# A Helical Minibinder on the Sheet and Loops of a Daf-2-Regulated Domain

The target is an up-regulated in Daf-2 domain-containing protein from unclassified *Caulobacter*, possibly one domain of a longer chain. The binder is a 94-residue helical minibinder. Everything said here about structure or binding is computed; nothing has been tested at the bench.

Target sequence: MAHILYAVANATGMSAYLDSIEHSEDDCAIAALGVTHTGGGDNNWIFLPDCSDSRYWADHHITIKADNGAWVVSFWVNDDEGQTLYWSDFNGYSTEHPVPESKDVTDCTLMIVLENGSPKVIWRPW

Starting binder sequence: NEENEGPEQRKIIDTIQIKLDKAEKNIKANRKSKDLKESISLLDEIDDLLGTVLKMIHANSKYHKSSRFKKNQARLKKYIVQFAKLYNKVEKLQ

A model of the two together, with the target as the first chain:
């Protein structure tokens, strides 16, 4: 069952850039209060990379960085956990932010907000 | 068919706008009291409506460069961002 990321909503007020290590065709700029649909051609979604542990992370993640350097988020799914979504607030692997509601859910949107200057990822099943 | 889906999407998007405005006012009015039941209910309704309209758009994504379809999508992008902010505010206040 494929996990489909339809959009990333940037609610931070800072422009950002999405960089997909495994699927560079998904790379895009995201406006300061914008929503992106990346992936050209017939596929209008973002591929969620599978990373089961830190050994695979370097090649299997997405990183979104504020253009001004103020924040970064990274995210991926863990295939061994029903493709449960994980995110980190730095450019690296972490198990600190699982999204258990994403387990076995095929469609999603990620929303990025700032809390006290730190990024937070909100997941919805749409 | 495609001609009828644009007006139906717009009706859902109009409803999302009304409910977002109401939720925002309710959150501001009840910030200190933390009586957020109406805000949570409105956000749940908006969540369902976003899911409904986005699924309609994804089912027809190959169809349109029309100005109406682009206007509907531009409005949705704006409302998704507003929803994210209100969703987070309610989480923080609970």
């Amino acid at each position: 069952m494929a996990h489909i990321l339809y959009a990333v909503a940037n609610a931070t007020g800072m422009s950002a850039y999405l960089d997909s290590i495994e699927h560079s065709e998904d790379d895009c700029a995201i406006a300061a209060l914008g929503v992106t649909h990346t992936g050209g051609g017939d596929n209008n979604w973002i591929f969620l990379p599978d990373c089961s542990d830190s050994r695979y992370w370097a090649d299997h993640h997405i990183t979104i960085k504020a253009d001004n350097g103020a924040w970064v988020v990274s995210f991926w799914v863990n295939d061994d956990e029903g493709q449960t979504l994980y995110w980190s607030d730095f450019n690296g692997y972490s198990t600190e932010h699982p999204v258990p509601e994403s387990k076995d859910v095929t469609d999603c949107t990620l929303m990025i907000v700032l809390e006290n200057g730190s990024p937070k990822v909100i997941w919805r099943p749409w | 068919n495609e001609e009828n889906e644009g007006p139906e999407q717009r009706k859902i998007i109009d409803t999302i706008q009304i409910k977002l405005d109401k939720a925002e006012k309710n959150i501001k009015a009840n910030r200190k009291s933390k009586d957020l039941k109406e805000s949570i209910s409105l956000l749940d309704e908006i969540d369902d409506l976003l899911g409904t309209v986005l699924k309609m758009i994804h089912a027809n994504s190959k169809y349109h460069k029309s100005s109406r379809f682009k206007k509907n999508q531009a409005r949705l992008k704006k409302y998704i961002v507003q929803f994210a902010k209100l969703y987070n505010k309610v989480e923080k206040l609970q």

The site combines strands with nearby loops. Its middle is largely nonpolar: target residues Ala9, Leu33, Val35, Met111, Val113 and Ile122, with Trp126 at one side. Charge sits around it, in target Glu115, Lys120 and Arg124. A glycine-rich loop, Gly39 to Gly41, lies near target Tyr6.

The binder brings two helices. On helix 2, Asp47 forms a salt bridge with target Arg124 and a hydrogen bond to Trp126, Leu50 and Leu54 cover Trp126, and His58 meets Tyr6. Helix 3 lays Lys77, Ile80, Val81, Phe83, Ala84, Lys85, Tyr87 and Asn88 along the sheet, and ends with Glu91 and Lys92 near Lys120 and Glu115. This starting design is the first parent.

## Tyr6 and the charged end of helix 3

The first variant carries p.His58Val and p.Glu91Gln. It is expected to be a much weaker binder, so the parent stays. In the parent, His58 rests against target Tyr6 and Glu91 forms a salt bridge with Lys120. Valine is smaller and nonpolar, and glutamine has no charge to pair with the lysine. The model finds no reliable placement for the variant, and these two losses alone do not clearly explain so large a fall.

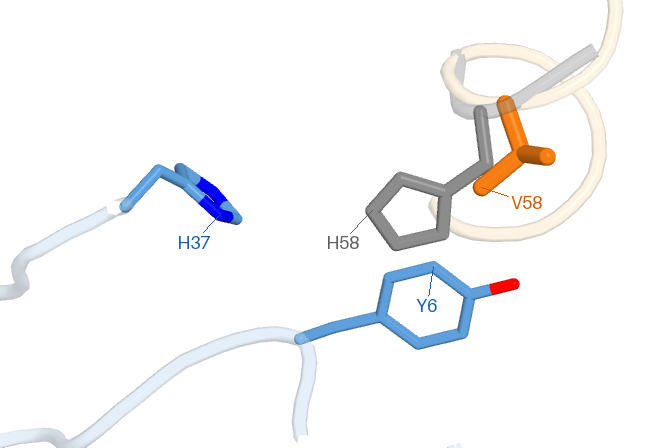
p.His58Val, laid onto the earlier design's pose near target Tyr6 and His37, with the old side chain in gray, the new one in orange and target residues in blue. Throughout, dashed lines are the polar contacts of just the one model drawn; only those that persist from model to model count as bonds in the text.

Next come p.Leu50Met, on helix 2, and p.Asn88Leu, on helix 3. By the model, this variant is far less likely to bind, and the parent is kept. Leu50 covers target Trp126, and methionine is also nonpolar. Asn88 touches Val113 and Glu115 and hydrogen-bonds to Lys120. Leucine cannot make that bond, and a nonpolar side chain may sit poorly beside two charged residues. No dependable pose remains to test the idea.

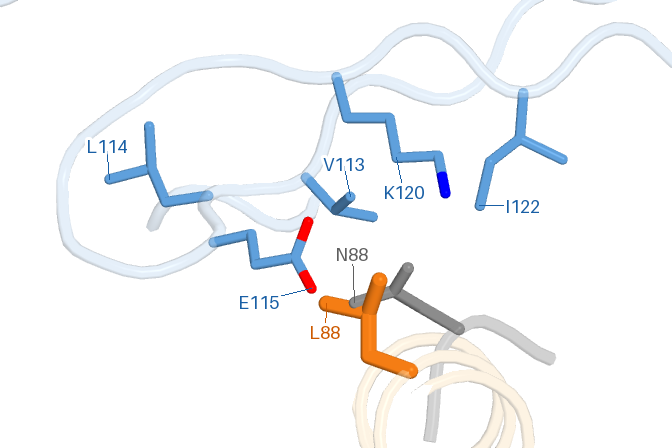
p.Asn88Leu beside target Val113, Leu114, Glu115, Lys120 and Ile122.

Position 58 changes again in a variant with p.His58Trp and p.Lys92Tyr. It comes out far behind in the prediction, leaving the parent in place. His58 lies on target Tyr6, while Lys92 lies against Glu115, its opposite in charge. Tryptophan is much larger than histidine, and its bulk may be hard to fit here. The pair is not separated, so tyrosine at 92 could share the blame.

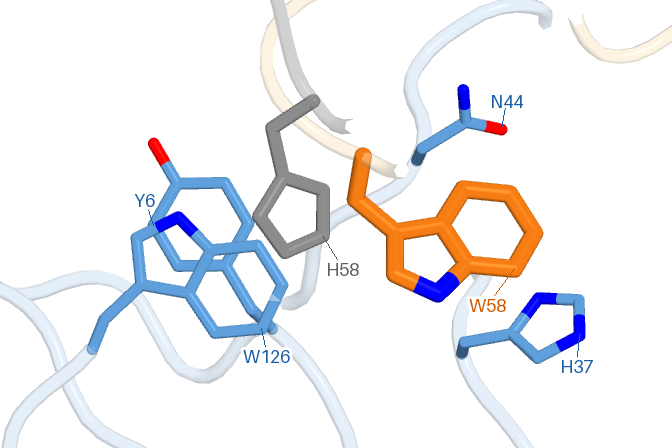
p.His58Trp near target Tyr6, His37, Asn44 and Trp126.

## The helix 3 face and the Asp47 corner

Two neighbors in the middle of helix 3 change together: p.Val81Arg and p.Lys85Tyr. The variant is predicted to be a much weaker binder and is not carried forward. Val81 sits on target Ala11 and Leu33, and Lys85 also meets Ala11. Arginine puts a positive charge where the parent has a nonpolar contact, which probably costs binding. The computed complex no longer holds a clear arrangement.

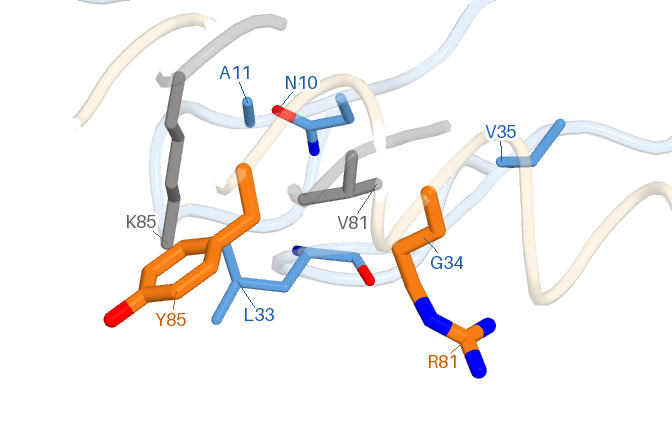
p.Val81Arg and p.Lys85Tyr near target Asn10, Ala11, Leu33, Gly34 and Val35.

With p.Asp47Trp and p.Phe83Trp, both helices gain a tryptophan. The model rates this variant far less likely to bind, and the parent stands. Asp47 holds target Arg124 through a salt bridge and Trp126 through a hydrogen bond; Phe83 covers Met111 and Trp126. Tryptophan at 47 has no negative charge to offer Arg124, a likely part of the loss. What the larger ring does at 83 cannot be read from this pair.

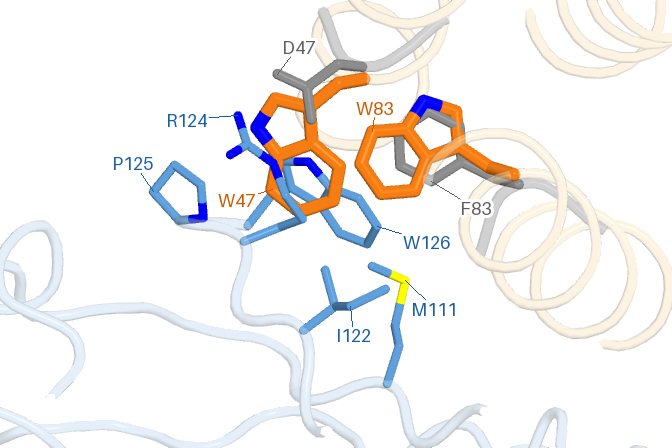
p.Asp47Trp and p.Phe83Trp, laid onto the earlier design's pose near target Met111, Ile122, Arg124, Pro125 and Trp126.

Another variant joins p.Asp47Ile to p.Asn88Glu. Once more the expected binding is much weaker, and the parent remains. Isoleucine, like tryptophan, removes the charge that faces target Arg124. At 88, glutamate could in principle pair with Lys120, but it also brings a negative charge close to Glu115. With no trustworthy pose, the balance at 88 stays open.

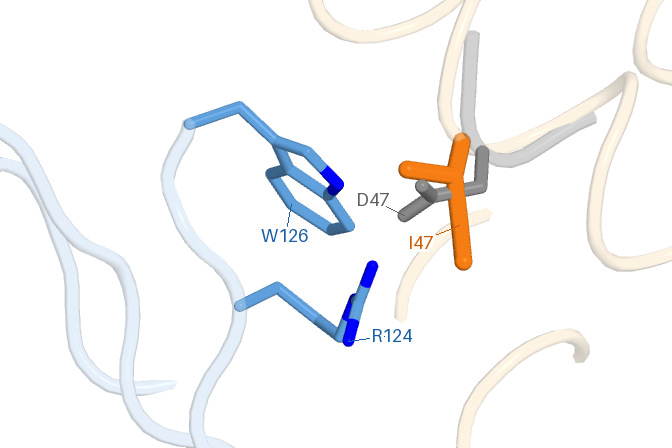
p.Asp47Ile, laid onto the earlier design's pose near target Arg124 and Trp126.

The same p.Asp47Ile returns, now with p.Lys77Trp. This variant also falls far behind in the prediction and is set aside. Losing the salt bridge to target Arg124 again offers a plausible reason. Lys77 lies along Val35 in the parent; tryptophan is bulkier and uncharged, but its own effect is hidden by the change at 47.

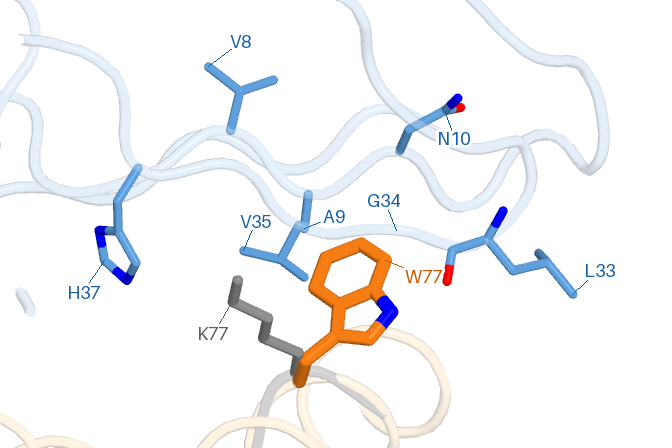
p.Lys77Trp, laid onto the earlier design's pose near target Val8, Ala9, Asn10, Leu33, Gly34, Val35 and His37.

On helix 3, p.Ile80Leu is paired with p.Val81Glu. The variant is, by the model, much less likely to bind, so the parent does not change. Ile80 touches target Val35 and Trp126, and leucine keeps that position nonpolar. Val81 faces Ala11 and Leu33, where glutamate's negative charge finds no partner among the parent's contacts. That mismatch is the likelier problem, though the pair does not prove it.

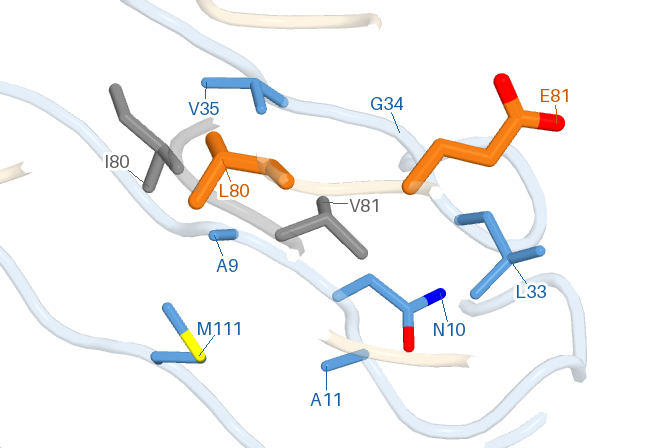
p.Ile80Leu and p.Val81Glu near target Ala9, Asn10, Ala11, Leu33, Gly34, Val35 and Met111.

## From Ala11 to Lys120

The next variant holds p.Lys85Leu and p.Asn88His. It is expected to be a stronger binder and becomes the new parent. Leu85 still sits on target Ala11, and His88 still meets Val113 and Glu115. The hydrogen bond from position 88 to Lys120 is gone, as is the salt bridge from Glu91 to the same lysine. A nonpolar leucine probably suits Ala11 better than a charged lysine, but the gain belongs to the pair.

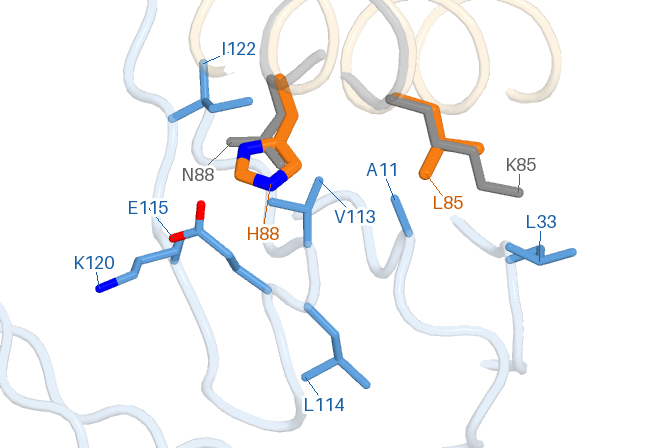
p.Lys85Leu and p.Asn88His near target Ala11, Leu33, Val113, Leu114, Glu115, Lys120 and Ile122.

From this parent, p.His64Ile changes a binder loop and p.Tyr87Gln changes helix 3. The variant is predicted to bind less well, and the parent holds. His64 only grazes target Gly41, and Ile64 keeps no lasting contact. Tyr87 covers Ile122, whereas Gln87 has no stable contact at all. Replacing an aromatic ring with a polar chain beside isoleucine is the likelier cost.

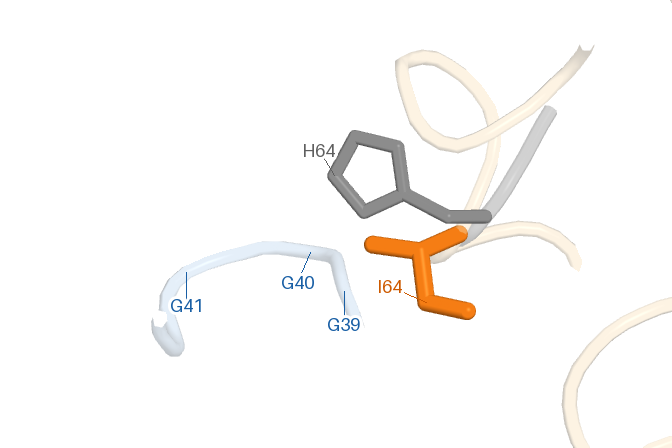
p.His64Ile near target Gly39, Gly40 and Gly41.

## Trp126, Arg124 and the helix pair

Here p.Asp47Val meets p.Phe83Tyr, and the prediction is for much weaker binding; the parent is retained. Val47 still touches target Arg124 but can no longer form the salt bridge or the hydrogen bond to Trp126. Tyr83 keeps Met111 and loses Trp126. Binder Lys55 gains contact with Trp126 and a hydrogen bond to its backbone, while Lys92 leaves Glu115. The new contacts seemingly do not make up for the lost charge pairing.

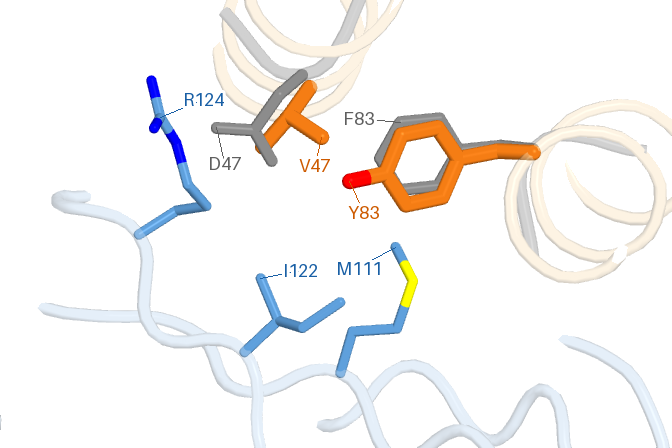
p.Asp47Val and p.Phe83Tyr near target Met111, Ile122 and Arg124, with the old binder laid onto the new pose.

A variant with p.Ile80Ser and p.Leu85Asp comes out far behind in the prediction, and the parent continues. Ile80 covers target Met111 and Trp126 in this parent, and Leu85 covers Ala11. Serine is small and polar; aspartate is charged. Both replace nonpolar contacts with poorly matched chemistry, which plausibly explains why no firm pose survives.

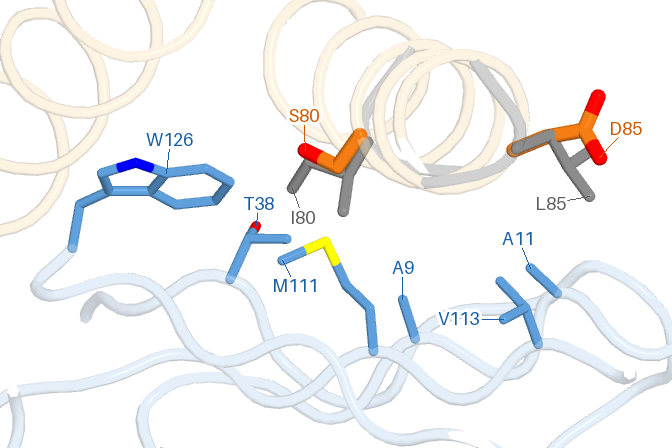
p.Ile80Ser and p.Leu85Asp, laid onto the earlier design's pose near target Ala9, Ala11, Thr38, Met111, Val113 and Trp126.

The substitutions p.Ser61Met, in a loop, and p.Phe83Leu, on helix 3, arrive together. This variant is expected to be a far weaker binder and goes no further. Ser61 rests on target Gly40, and Phe83 on Met111 and Trp126. Leucine stays nonpolar but lacks the aromatic ring, a possible loss beside Trp126. Methionine's share is unknown.

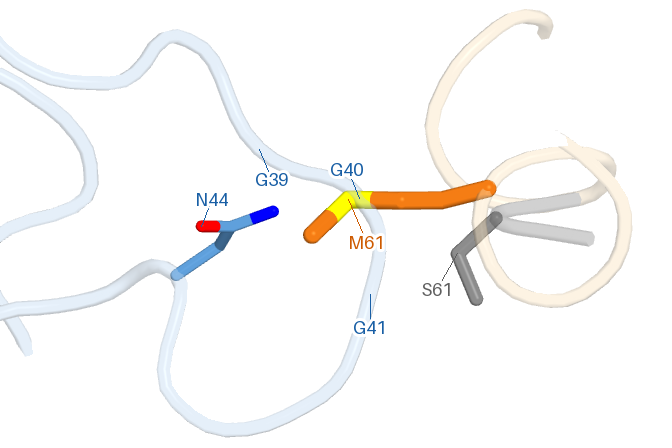
p.Ser61Met, laid onto the earlier design's pose near target Gly39, Gly40, Gly41 and Asn44.

On helix 2, p.Asp47Gln and p.His58Asp form the next variant. The model puts it behind the parent, which stays, though the drop is smaller than many before it. Gln47 hydrogen-bonds to target Arg124, and its backbone bonds to Trp126, but a neutral side chain cannot restore the salt bridge. Asp58 still touches Tyr6; its side-chain hydrogen bond moves from the backbone of Thr38 to that of Gly40. Phe83 loses Trp126 and Lys92 loses Glu115.

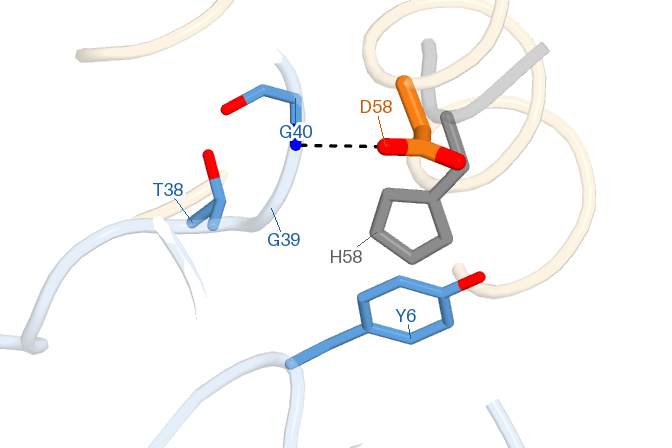
p.His58Asp near target Tyr6, Thr38, Gly39 and Gly40.

Then p.Leu50Trp is combined with p.Lys77Val. Binding is predicted to be much weaker, and the parent is unchanged. Leu50 covers target Trp126, while Lys77 touches Val35 and Thr38. Both new side chains are nonpolar, so polarity alone gives no ready answer. Without a settled pose, the contacts do not explain the result.

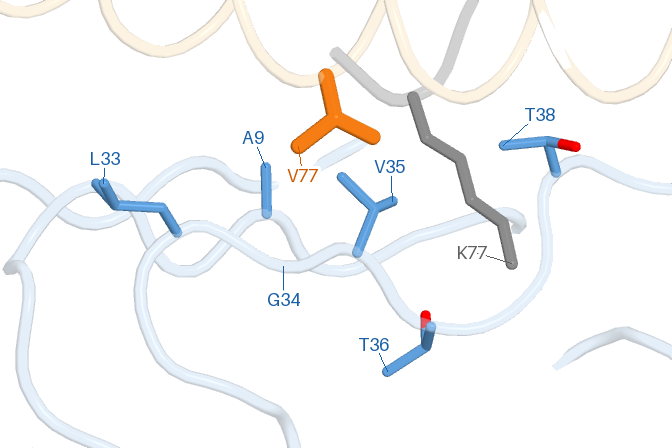
p.Lys77Val, laid onto the earlier design's pose near target Ala9, Leu33, Gly34, Val35, Thr36 and Thr38.

## The glycine loop and Glu115

Loop and helix change together in p.Ser61Ile with p.Lys92Glu. This variant is about as likely to bind as the parent, by the model, and the parent is kept. Ile61 remains on target Gly40. Glu92, however, now sits close to Glu115 with the same charge. That should be unfavorable, yet no net penalty appears, and the contacts do not show what offsets it.

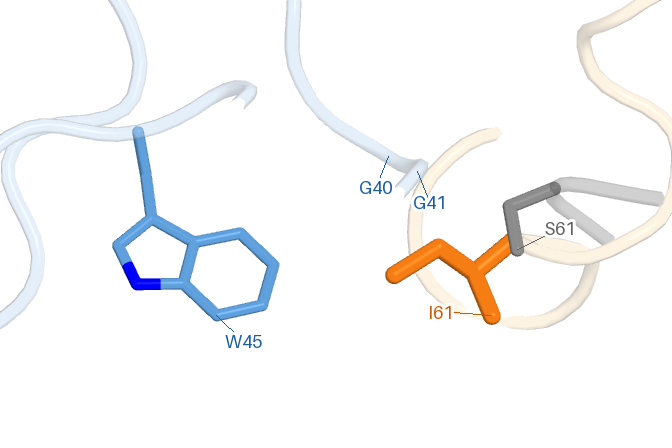
p.Ser61Ile near target Gly40, Gly41 and Trp45.

The remaining variant contains p.His58Ile and p.Lys92Gln. It comes out ahead in the prediction and replaces the parent. Ile58 still covers target Tyr6, though the hydrogen bond to the Thr38 backbone is lost. Gln92 hydrogen-bonds to Glu115, without the like charge of glutamate. Elsewhere, Leu54 gains Tyr6, while Ser61 and Phe69 gain Gly39. This broader contact may help, but neither substitution can be credited alone.

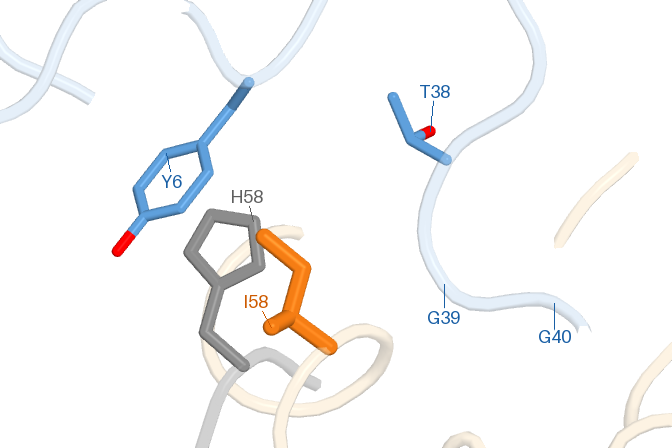
p.His58Ile near target Tyr6, Thr38, Gly39 and Gly40.

This last variant is the overall best. It carries p.His58Ile, p.Lys85Leu, p.Asn88His and p.Lys92Gln, and is expected to be a much stronger binder than the starting design.

Final binder sequence: NEENEGPEQRKIIDTIQIKLDKAEKNIKANRKSKDLKESISLLDEIDDLLGTVLKMIIANSKYHKSSRFKKNQARLKKYIVQFALLYHKVEQLQ

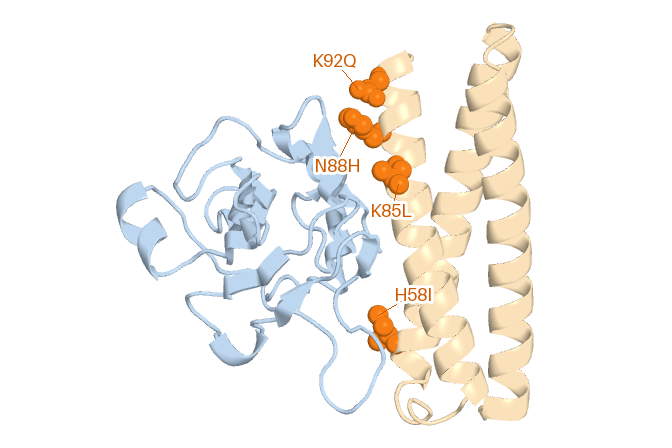
The whole final complex, with the target in pale blue, the binder in pale orange and the side chains that differ from the start as orange spheres.

## What this target wants from a binder

The predictions favor a nonpolar helix face with well-placed polar groups at its edges. Since every variant changes two positions, each lesson about a single position is tentative.

Opposite target Arg124 and Trp126, aspartate at 47 is the best-supported choice. Tryptophan, isoleucine and valine all appear in much weaker variants, and glutamine in a moderately weaker one. Leu50 and Phe83 are also best left alone: methionine or tryptophan at 50, and tryptophan, tyrosine or leucine at 83, all accompany large predicted losses.

Along the middle of helix 3, the predictions favor isoleucine at 80, valine at 81 and leucine at 85. Charge is the thing to avoid at 81, near target Ala11 and Leu33, and aspartate looks equally unsuited at 85. Lysine at 77 is worth keeping, since neither tryptophan nor valine appears in a successful variant. Tyr87 is a sensible partner for Ile122.

Near target Glu115, histidine at 88 and glutamine at 92 belong to the favored design. Leucine or glutamate at 88 and tyrosine at 92 do not fare well in their pairs, while glutamate at 92 is tolerated alongside isoleucine at 61. The salt bridge from Glu91 to Lys120 seems dispensable, because the prediction improves when it disappears.

At Tyr6, isoleucine at 58 is favored in its final setting. Valine, tryptophan and aspartate are not, though their partners and backgrounds differ. By the glycine loop, serine at 61 remains a reasonable choice: isoleucine brings no overall gain, and methionine appears only in a much weaker variant.